# Antibody substitutions against a Geomicrobium PTS-regulatory domain

Target, a PTS-regulatory domain protein from unclassified Geomicrobium: MSIQERLELLLNGDVISQKAASITSKAADRLPKNASTDHVTMLVTHLATALTRMERGEELDKPAPALVKEVEAMSIKPEIQNELVWIEEQVGSNLPEEERIFLKIHYATLFNQ

Starting antibody Fv: VH: EVQLEQSGAELMKPGASVKISCKATGYKYKFFYIEWIKQRPGHSLEWIGEINVKYGTAYYNEKVKGKVTFTADASSNTAYMQLSSLTSEDSAVYYCARFNNKEAYWGQGTTLTVSS VL: DIELTQSPATLSVTPGDSVSLSCRASQSVYFFLHWYQQKSHESPRLLIKYATTRVSGIPSRFSGSGSGTDFTLSINSVETEDFGVYFCQQDRDQPYTFGGGTKLDIK

The two are predicted to dock like this:
Amino acid sequence: MSIQERLELLLNGDVISQKAASITSKAADRLPKNASTDHVTMLVTHLATALTRMERGEELDKPAPALVKEVEAMSIKPEIQNELVWIEEQVGSNLPEEERIFLKIHYATLFNQ
Amino acid sequence: EVQLEQSGAELMKPGASVKISCKATGYKYKFFYIEWIKQRPGHSLEWIGEINVKYGTAYYNEKVKGKVTFTADASSNTAYMQLSSLTSEDSAVYYCARFNNKEAYWGQGTTLTVSS
Amino acid sequence: DIELTQSPATLSVTPGDSVSLSCRASQSVYFFLHWYQQKSHESPRLLIKYATTRVSGIPSRFSGSGSGTDFTLSINSVETEDFGVYFCQQDRDQPYTFGGGTKLDIK
């Protein structure tokens, strides 16, 4: 199942919003072509649901304190920061810090492959 | 029940400015996008741009650069489109719309006539 | 900008005929392609979302197919209320774009 087909299933199931689907579809095309399918799938699914939570005002999952410390200690690569900035430009707002933490982990995993 | 209600028809002279409103009712979410679409008689639909009503962030079709300004009042769920320096090319029906997973919600349209 | 090219521009049929309307995108829009019907002096009405999914309340004689760049709206056994203009629309990339339309006329 392709990433775009996965987004379509999530969208038709009302798991994600139309705007989240379109932003995430573009974000997926910006990823390295040799990235692991499993890591791309996890990133894409998390990004689309995070954007949908923002749109719908849903409760945010709080990252565990150990995870927050791990992310705060990371030297975030410029490529990851560029992707987060690009996402915020597409949304028209900053991402909540809880969502940024999870996205940083997903991007870091994907880009370190 | 989601509804988009637009302000009434406008008859304007060239060079003037006009502001069209689009009020959303029956919608639970405050964080949403309103699309603006133009249709000249006998022509297809043309996307003008969109605005995030909560944050006021606007995105414009490059073809309308300098012609159109979007604003929003989040407290009243109302989006506005201002057209400036009107010409006969601006005579059209203007729609606001909200797209979601289940349906597309369209306003009733606002007819703008620009004549001397 | 992603250009959507619809064909034919006009399609003249009698009630009971089955028809197919074409929409081609200048680059892939994946599944982000929608079909609208517009009658004189009315707002567009969404028929098919995301290439293939019929909107609730739309008769089963309407169906959509395709993905990527080539899309088709099919109407099996056209009824008199189906006459009007049909537009495809993509919302994958901004600026969002519409096709030029196919007018479905009574023969």

The site is mostly helical, spanning target residues Q4 to D29, with further patches at M54 to G57 and E89 to S93. Antibody residues are marked HC (heavy chain) or LC (light chain) and numbered sequentially along each chain.

All structures and binding outcomes here are predicted, not measured. Each step is compared with the parent sequence, the best design up to that point.

## Step 1: HC N to Y at position 101

Q: What does tyrosine do here in CDR-H3?

A: The variant is predicted to bind much worse. HC N101 rests against target L11 and hydrogen-bonds to D14 and the backbone of L11 and I16. With tyrosine, no reliable pose emerges. A large ring probably cannot fit where the small amide does.

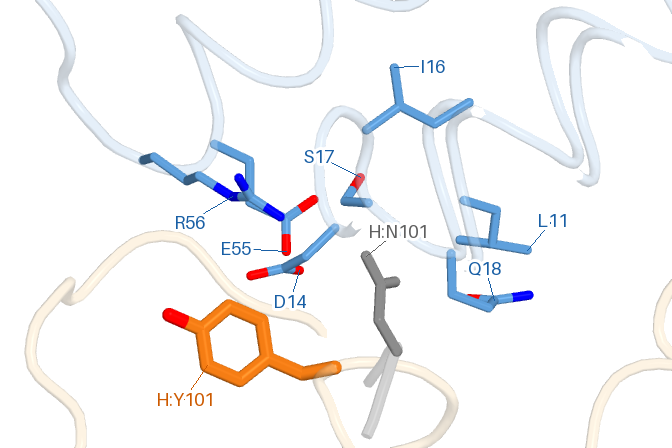
HC N to Y at position 101, overlaid on the parent's pose near target L11, D14 and I16, with the old side chain gray, the new one orange and the target blue. In every panel, a dashed line is a polar contact in that particular model; only those that persist from model to model count as bonds in the text.

## Step 2: HC F to T at position 31

Q: How does threonine fare in CDR-H1?

A: Predicted binding is worse. HC F31 lies against target M54 and E55, whereas threonine only grazes E55 to G57. Some distant contacts also go, including the hydrogen bond from LC Y96 to target K19. The short side chain seems unable to replace the ring's broad surface.

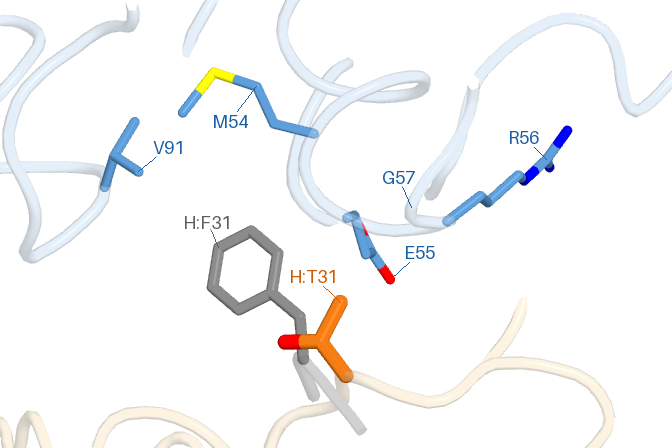
HC F to T at position 31, with target M54 to G57.

## Step 3: LC R to K at position 92

Q: What follows from exchanging these basic residues in CDR-L3?

A: The design is predicted to bind much worse. LC R92 lies along target S25 and K26, hydrogen-bonds to the side chain and backbone of S25, and forms a salt bridge with D29. Lysine yields no dependable pose, so positive charge alone is apparently insufficient.

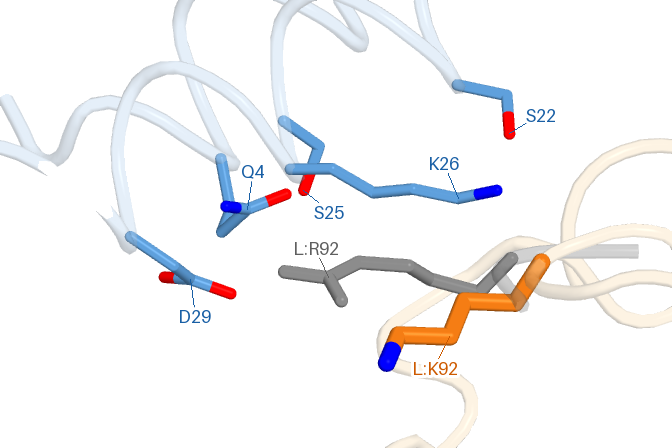
LC R to K at position 92, with target S25, K26 and D29.

## Step 4: LC D to N at position 91

Q: What happens when this CDR-L3 acid becomes an amide?

A: It is predicted to bind much better and becomes the parent sequence. LC D91 hydrogen-bonds to target Q18, while asparagine only brushes Q18 and S22, and LC F31 loses contact with target L11. These contacts do not explain the gain. Possibly a neutral group is less costly to shield from water.

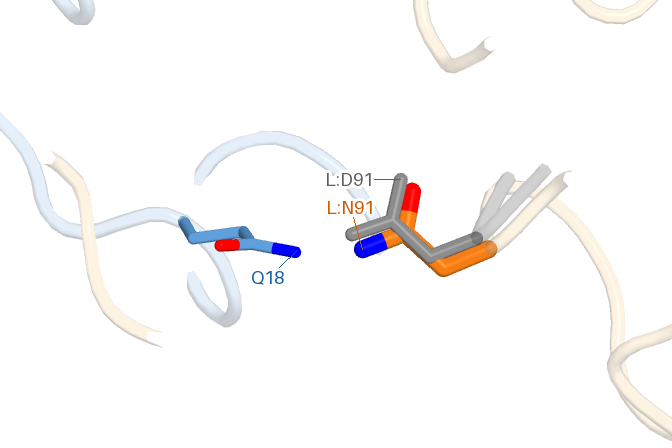
LC D to N at position 91, with target Q18.

## Step 5: LC Y to K at position 30

Q: How does lysine compare in CDR-L1?

A: Much worse binding is predicted. LC Y30 sits against target Q4 and D29 and hydrogen-bonds to D29. Lysine forms a salt bridge with D29 but gives up the packing, and LC R92 loses its hydrogen bonds to target S25. The ring may both cover the target and support that arginine.

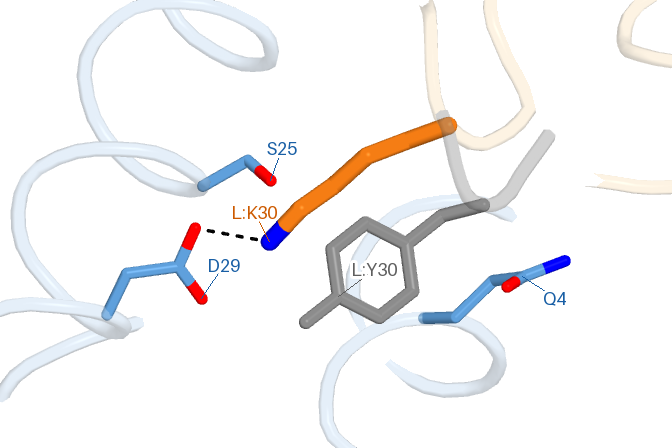
LC Y to K at position 30, with target Q4, S25 and D29.

## Step 6: LC R to Y at position 92

Q: What does an aromatic residue do at this position?

A: This variant is predicted to bind much worse. No credible pose replaces the one in which LC R92 engages target S25, K26 and D29. The rigid ring may fit this stretch of helix poorly.

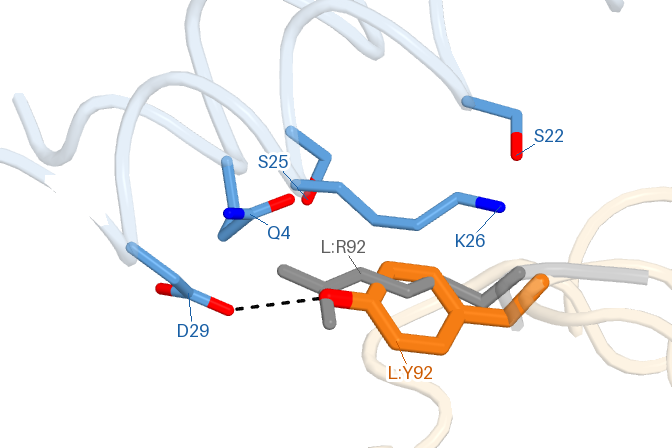
LC R to Y at position 92, with target S25, K26 and D29.

## Step 7: HC N to G at position 100

Q: What is the effect of glycine in CDR-H3?

A: The design is predicted to bind better, and the substitution is carried forward. HC N100 hardly reaches target Q18, and glycine makes no lasting contact. HC F31 gains a backbone hydrogen bond with target E55, while HC N101 stops resting on target L11. The benefit is presumably indirect, perhaps from glycine letting the loop relax.

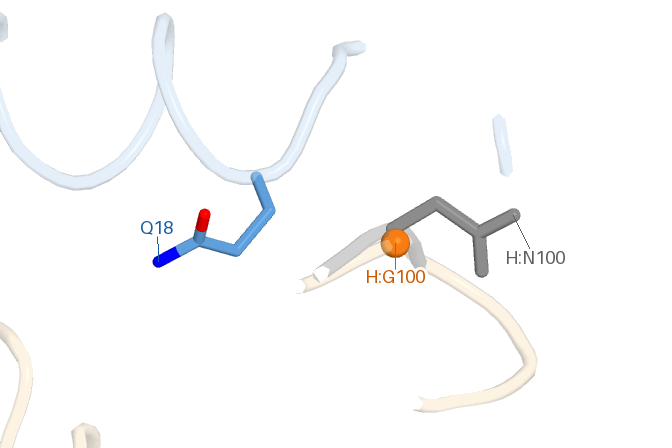
HC N to G at position 100, with target Q18.

## Step 8: LC R to Y at position 92

Q: How does this substitution fare with HC G100 in place?

A: Again it is predicted to bind much worse. This time there is a pose: tyrosine leans on target K26 and hydrogen-bonds to its backbone and to D29, while LC D93 gains a salt bridge with K26. These apparently fail to compensate for losing arginine's S25 contacts and D29 salt bridge.

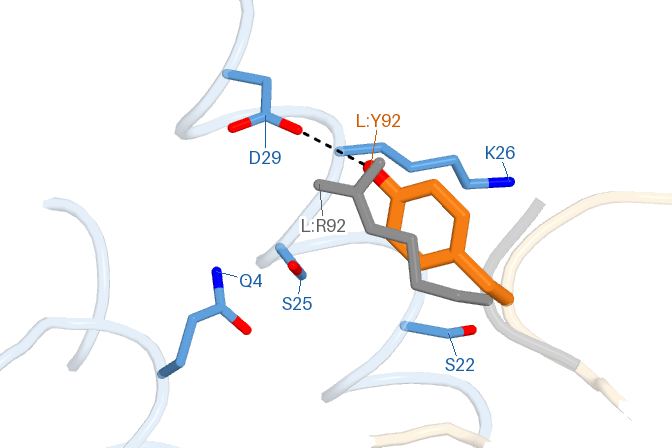
LC R to Y at position 92, with target S25, K26 and D29.

## Step 9: LC R to I at position 92

Q: What about a branched hydrocarbon here?

A: It is predicted to bind about as well, and the parent sequence stays. Isoleucine trades arginine's polar bonds for packing against target S22 and K26. The pose shifts, with HC N101 regaining target L11 and CDR-H1 losing contacts along target E55 to G57. The salt bridge thus seems dispensable if another fit compensates.

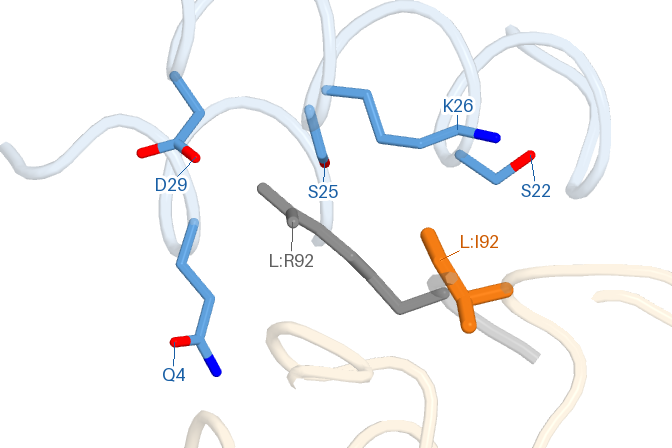
LC R to I at position 92, with target S22, S25, K26 and D29.

## Step 10: LC Y to T at position 30

Q: What happens with threonine's hydroxyl in place of tyrosine's?

A: The prediction is for much worse binding. Threonine only skims target Q4 and S25, without tyrosine's hydrogen bond to D29. As in step 5, LC R92 loses its bond to the target S25 backbone, suggesting that the ring's shape and reach matter.

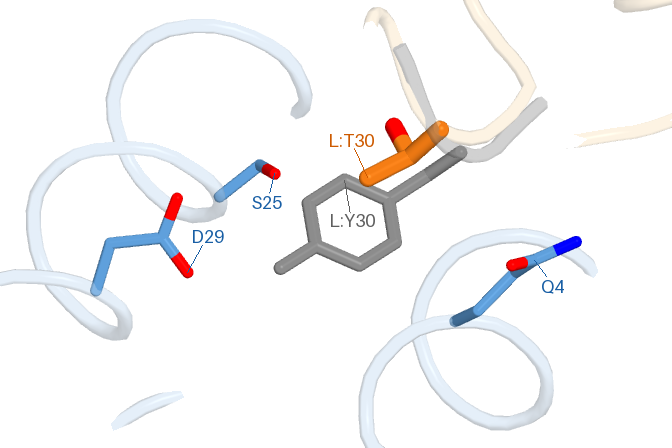
LC Y to T at position 30, with target Q4, S25 and D29.

## Step 11: HC K to H at position 30

Q: How does histidine fare in CDR-H1?

A: The variant is predicted to bind better and becomes the parent sequence. Both residues touch target G57 and make a backbone hydrogen bond with E55, so the contacts leave the gain unexplained. Less positive charge near target R56 is one possibility.

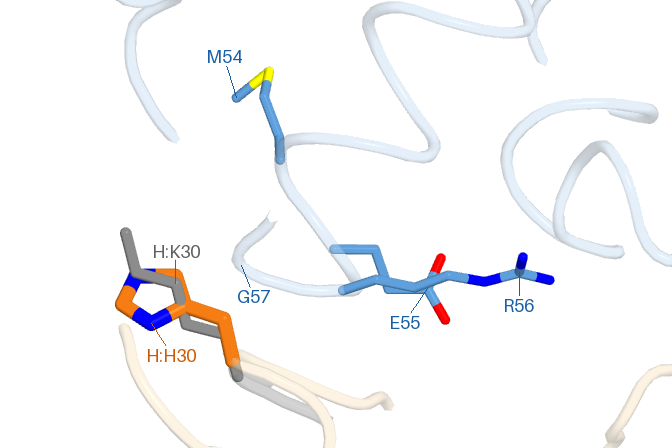
HC K to H at position 30, with target E55, R56 and G57.

## Step 12: HC F to E at position 31

Q: What does an acid do at this position?

A: It is predicted to bind much worse. In place of a ring against target M54 and E55, glutamate brings a negative charge close to E55. HC Y29 and H30 also lose their contacts with target E55 to G57. Repulsion probably adds to the cost of lost packing.

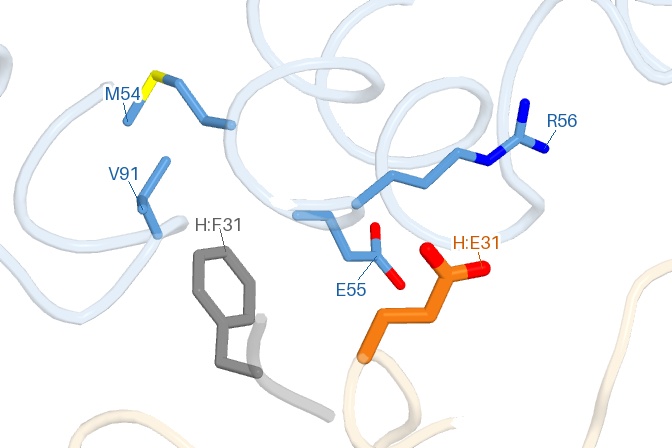
HC F to E at position 31, with target M54, E55 and R56.

## Step 13: LC R to S at position 92

Q: How does a small polar residue compare here?

A: Worse binding is predicted. Serine gives up arginine's contacts with target S25, K26 and D29 and makes only a hydrogen bond involving backbone at S22. The pose shifts and CDR-H1 loses contacts, as with isoleucine, but serine offers little packing, which may explain the difference.

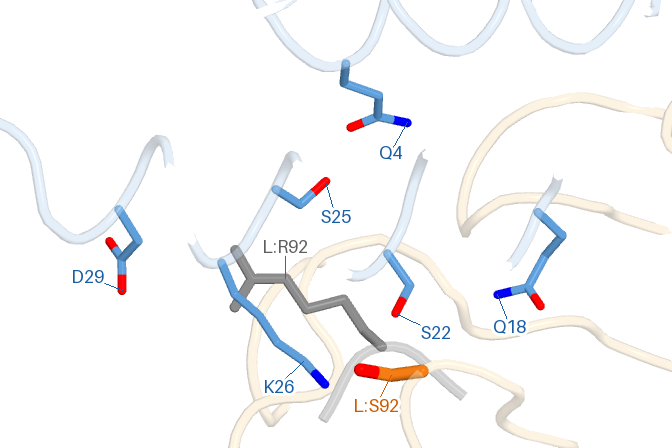
LC R to S at position 92, with target S22, S25, K26 and D29.

## Step 14: HC Y to T at position 29

Q: What follows from shrinking this CDR-H1 residue?

A: Predicted binding is about the same, so the parent sequence stays. HC Y29 rests on target R56, and threonine touches both E55 and R56. A ring seems unnecessary here.

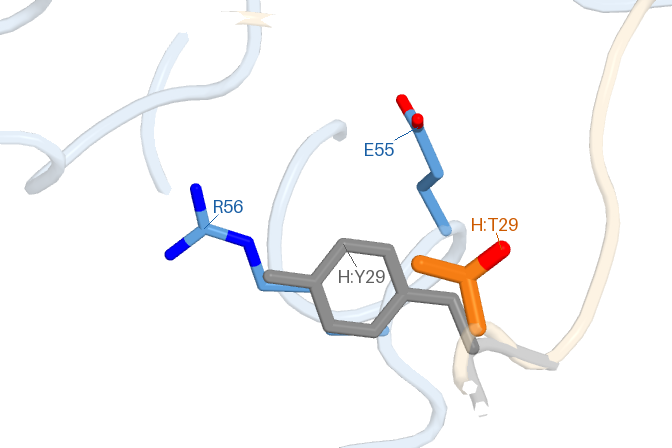
HC Y to T at position 29, with target E55 and R56.

## Step 15: HC F to Y at position 31

Q: What does adding a hydroxyl to this CDR-H1 ring do?

A: The variant is predicted to bind about equally and is not carried forward. Tyrosine keeps the packing on target M54 and E55 and the backbone bond with E55, although HC Y33 no longer packs against target V91. Together with steps 2 and 12, this points to the ring as the useful feature.

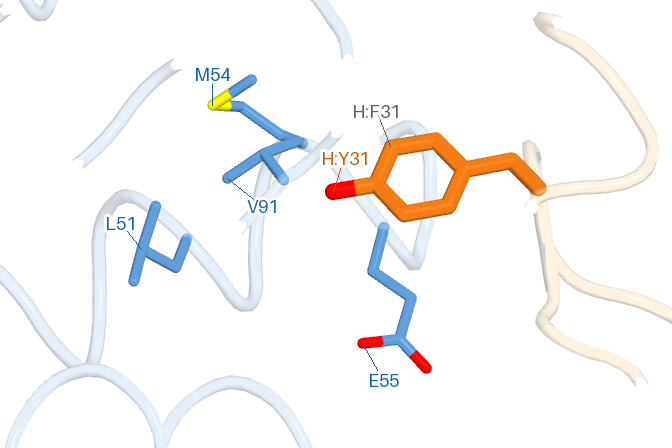
HC F to Y at position 31, with target M54, E55 and V91.

## Step 16: LC F to Y at position 31

Q: What does the same substitution do in CDR-L1?

A: Here the design is predicted to bind much worse. LC F31 nestles among target Q4, L7, E8 and L11, and tyrosine gives no trustworthy pose. This leucine-lined patch may have neither room nor a bonding partner for a hydroxyl.

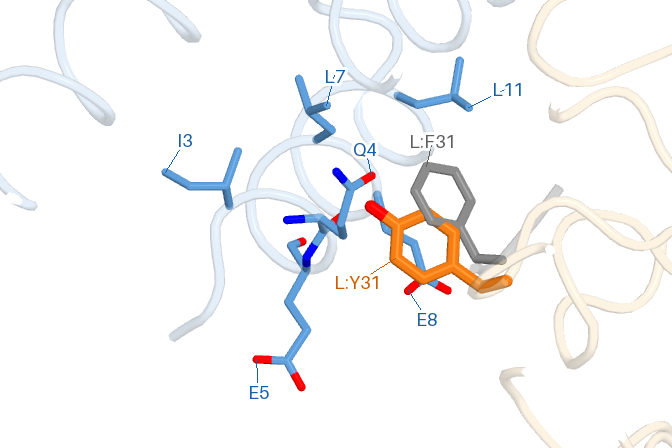
LC F to Y at position 31, overlaid on the parent's pose near target Q4, L7, E8 and L11.

## Step 17: LC Y to M at position 50

Q: How does methionine fare in CDR-L2?

A: Predicted binding hardly changes, and the parent sequence is retained. LC Y50 covers target L11 and Q18, while methionine covers E8, L11 and N12, and LC F31 loses contact with L11. One largely nonpolar surface appears to stand in for another.

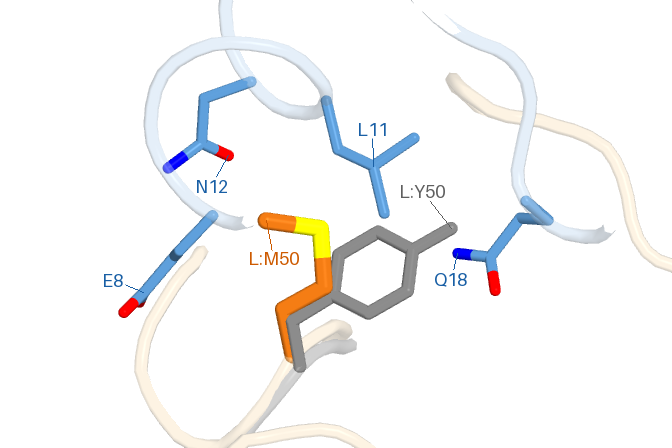
LC Y to M at position 50, with target E8, L11, N12 and Q18.

## Step 18: HC Y to S at position 59

Q: What is the effect of serine in CDR-H2?

A: It is predicted to bind about the same, leaving the parent sequence in place. HC Y59 hydrogen-bonds to the target backbone at E89, Q90 and G92, whereas serine makes no persistent contact. Those bonds may add little because water can replace them.

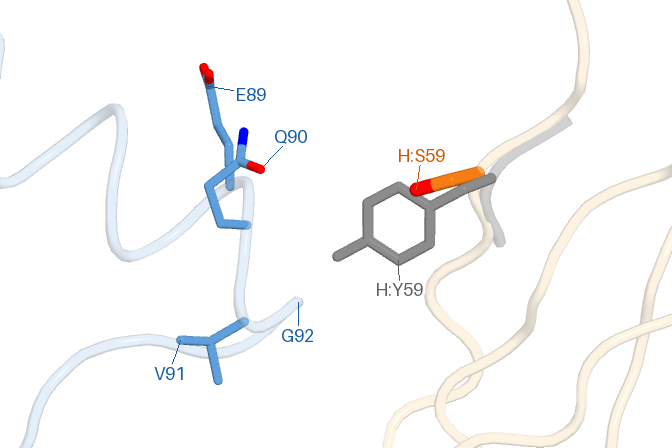
HC Y to S at position 59, with target E89 to G92.

## The resulting design

The best design comes from step 11 and carries LC D to N at position 91, HC N to G at position 100 and HC K to H at position 30. It is predicted to bind much better than the start, with a confidently modelled interface in which LC N91 hydrogen-bonds to target Q18.

Final sequence: VH: EVQLEQSGAELMKPGASVKISCKATGYKYHFFYIEWIKQRPGHSLEWIGEINVKYGTAYYNEKVKGKVTFTADASSNTAYMQLSSLTSEDSAVYYCARFGNKEAYWGQGTTLTVSS VL: DIELTQSPATLSVTPGDSVSLSCRASQSVYFFLHWYQQKSHESPRLLIKYATTRVSGIPSRFSGSGSGTDFTLSINSVETEDFGVYFCQQNRDQPYTFGGGTKLDIK

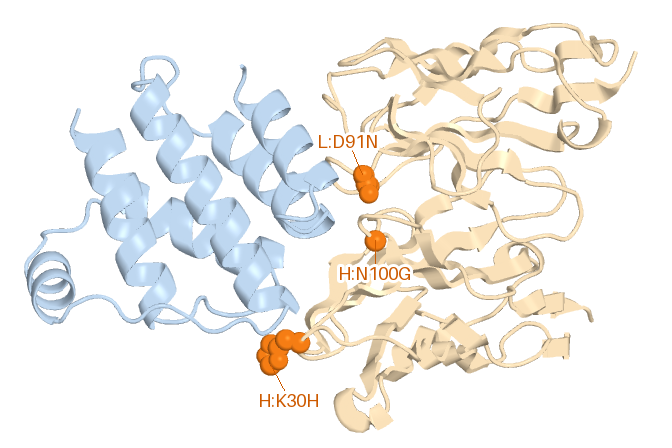
The final complex, with the target pale blue, the antibody pale orange and side chains that differ from the start as orange spheres.

## What this target wants from a binder

The predictions favor aromatic residues at the sensitive packing positions: phenylalanine at LC 31 against target L7 and L11, tyrosine at LC 30 against target Q4 and D29, and either ring at HC 31 against target M54 and E55. They also favor a small amide at HC 101 beside the target's D14 loop. At LC 92, arginine suits target S25, K26 and D29, with isoleucine comparable in a shifted pose.

Predicted binding improves with neutral asparagine at LC 91, glycine at HC 100 and histidine at HC 30, none of which adds a direct contact of its own. HC 29, HC 59 and LC 50 each tolerate the replacement tried. The salt bridges from HC E50 to target K19 and from HC R98 to target E55 appear in both starting and final models, but their importance is untested.

The predictions argue against threonine or glutamate at HC 31, tyrosine at HC 101 or LC 31, lysine or threonine at LC 30, and lysine, tyrosine or serine at LC 92.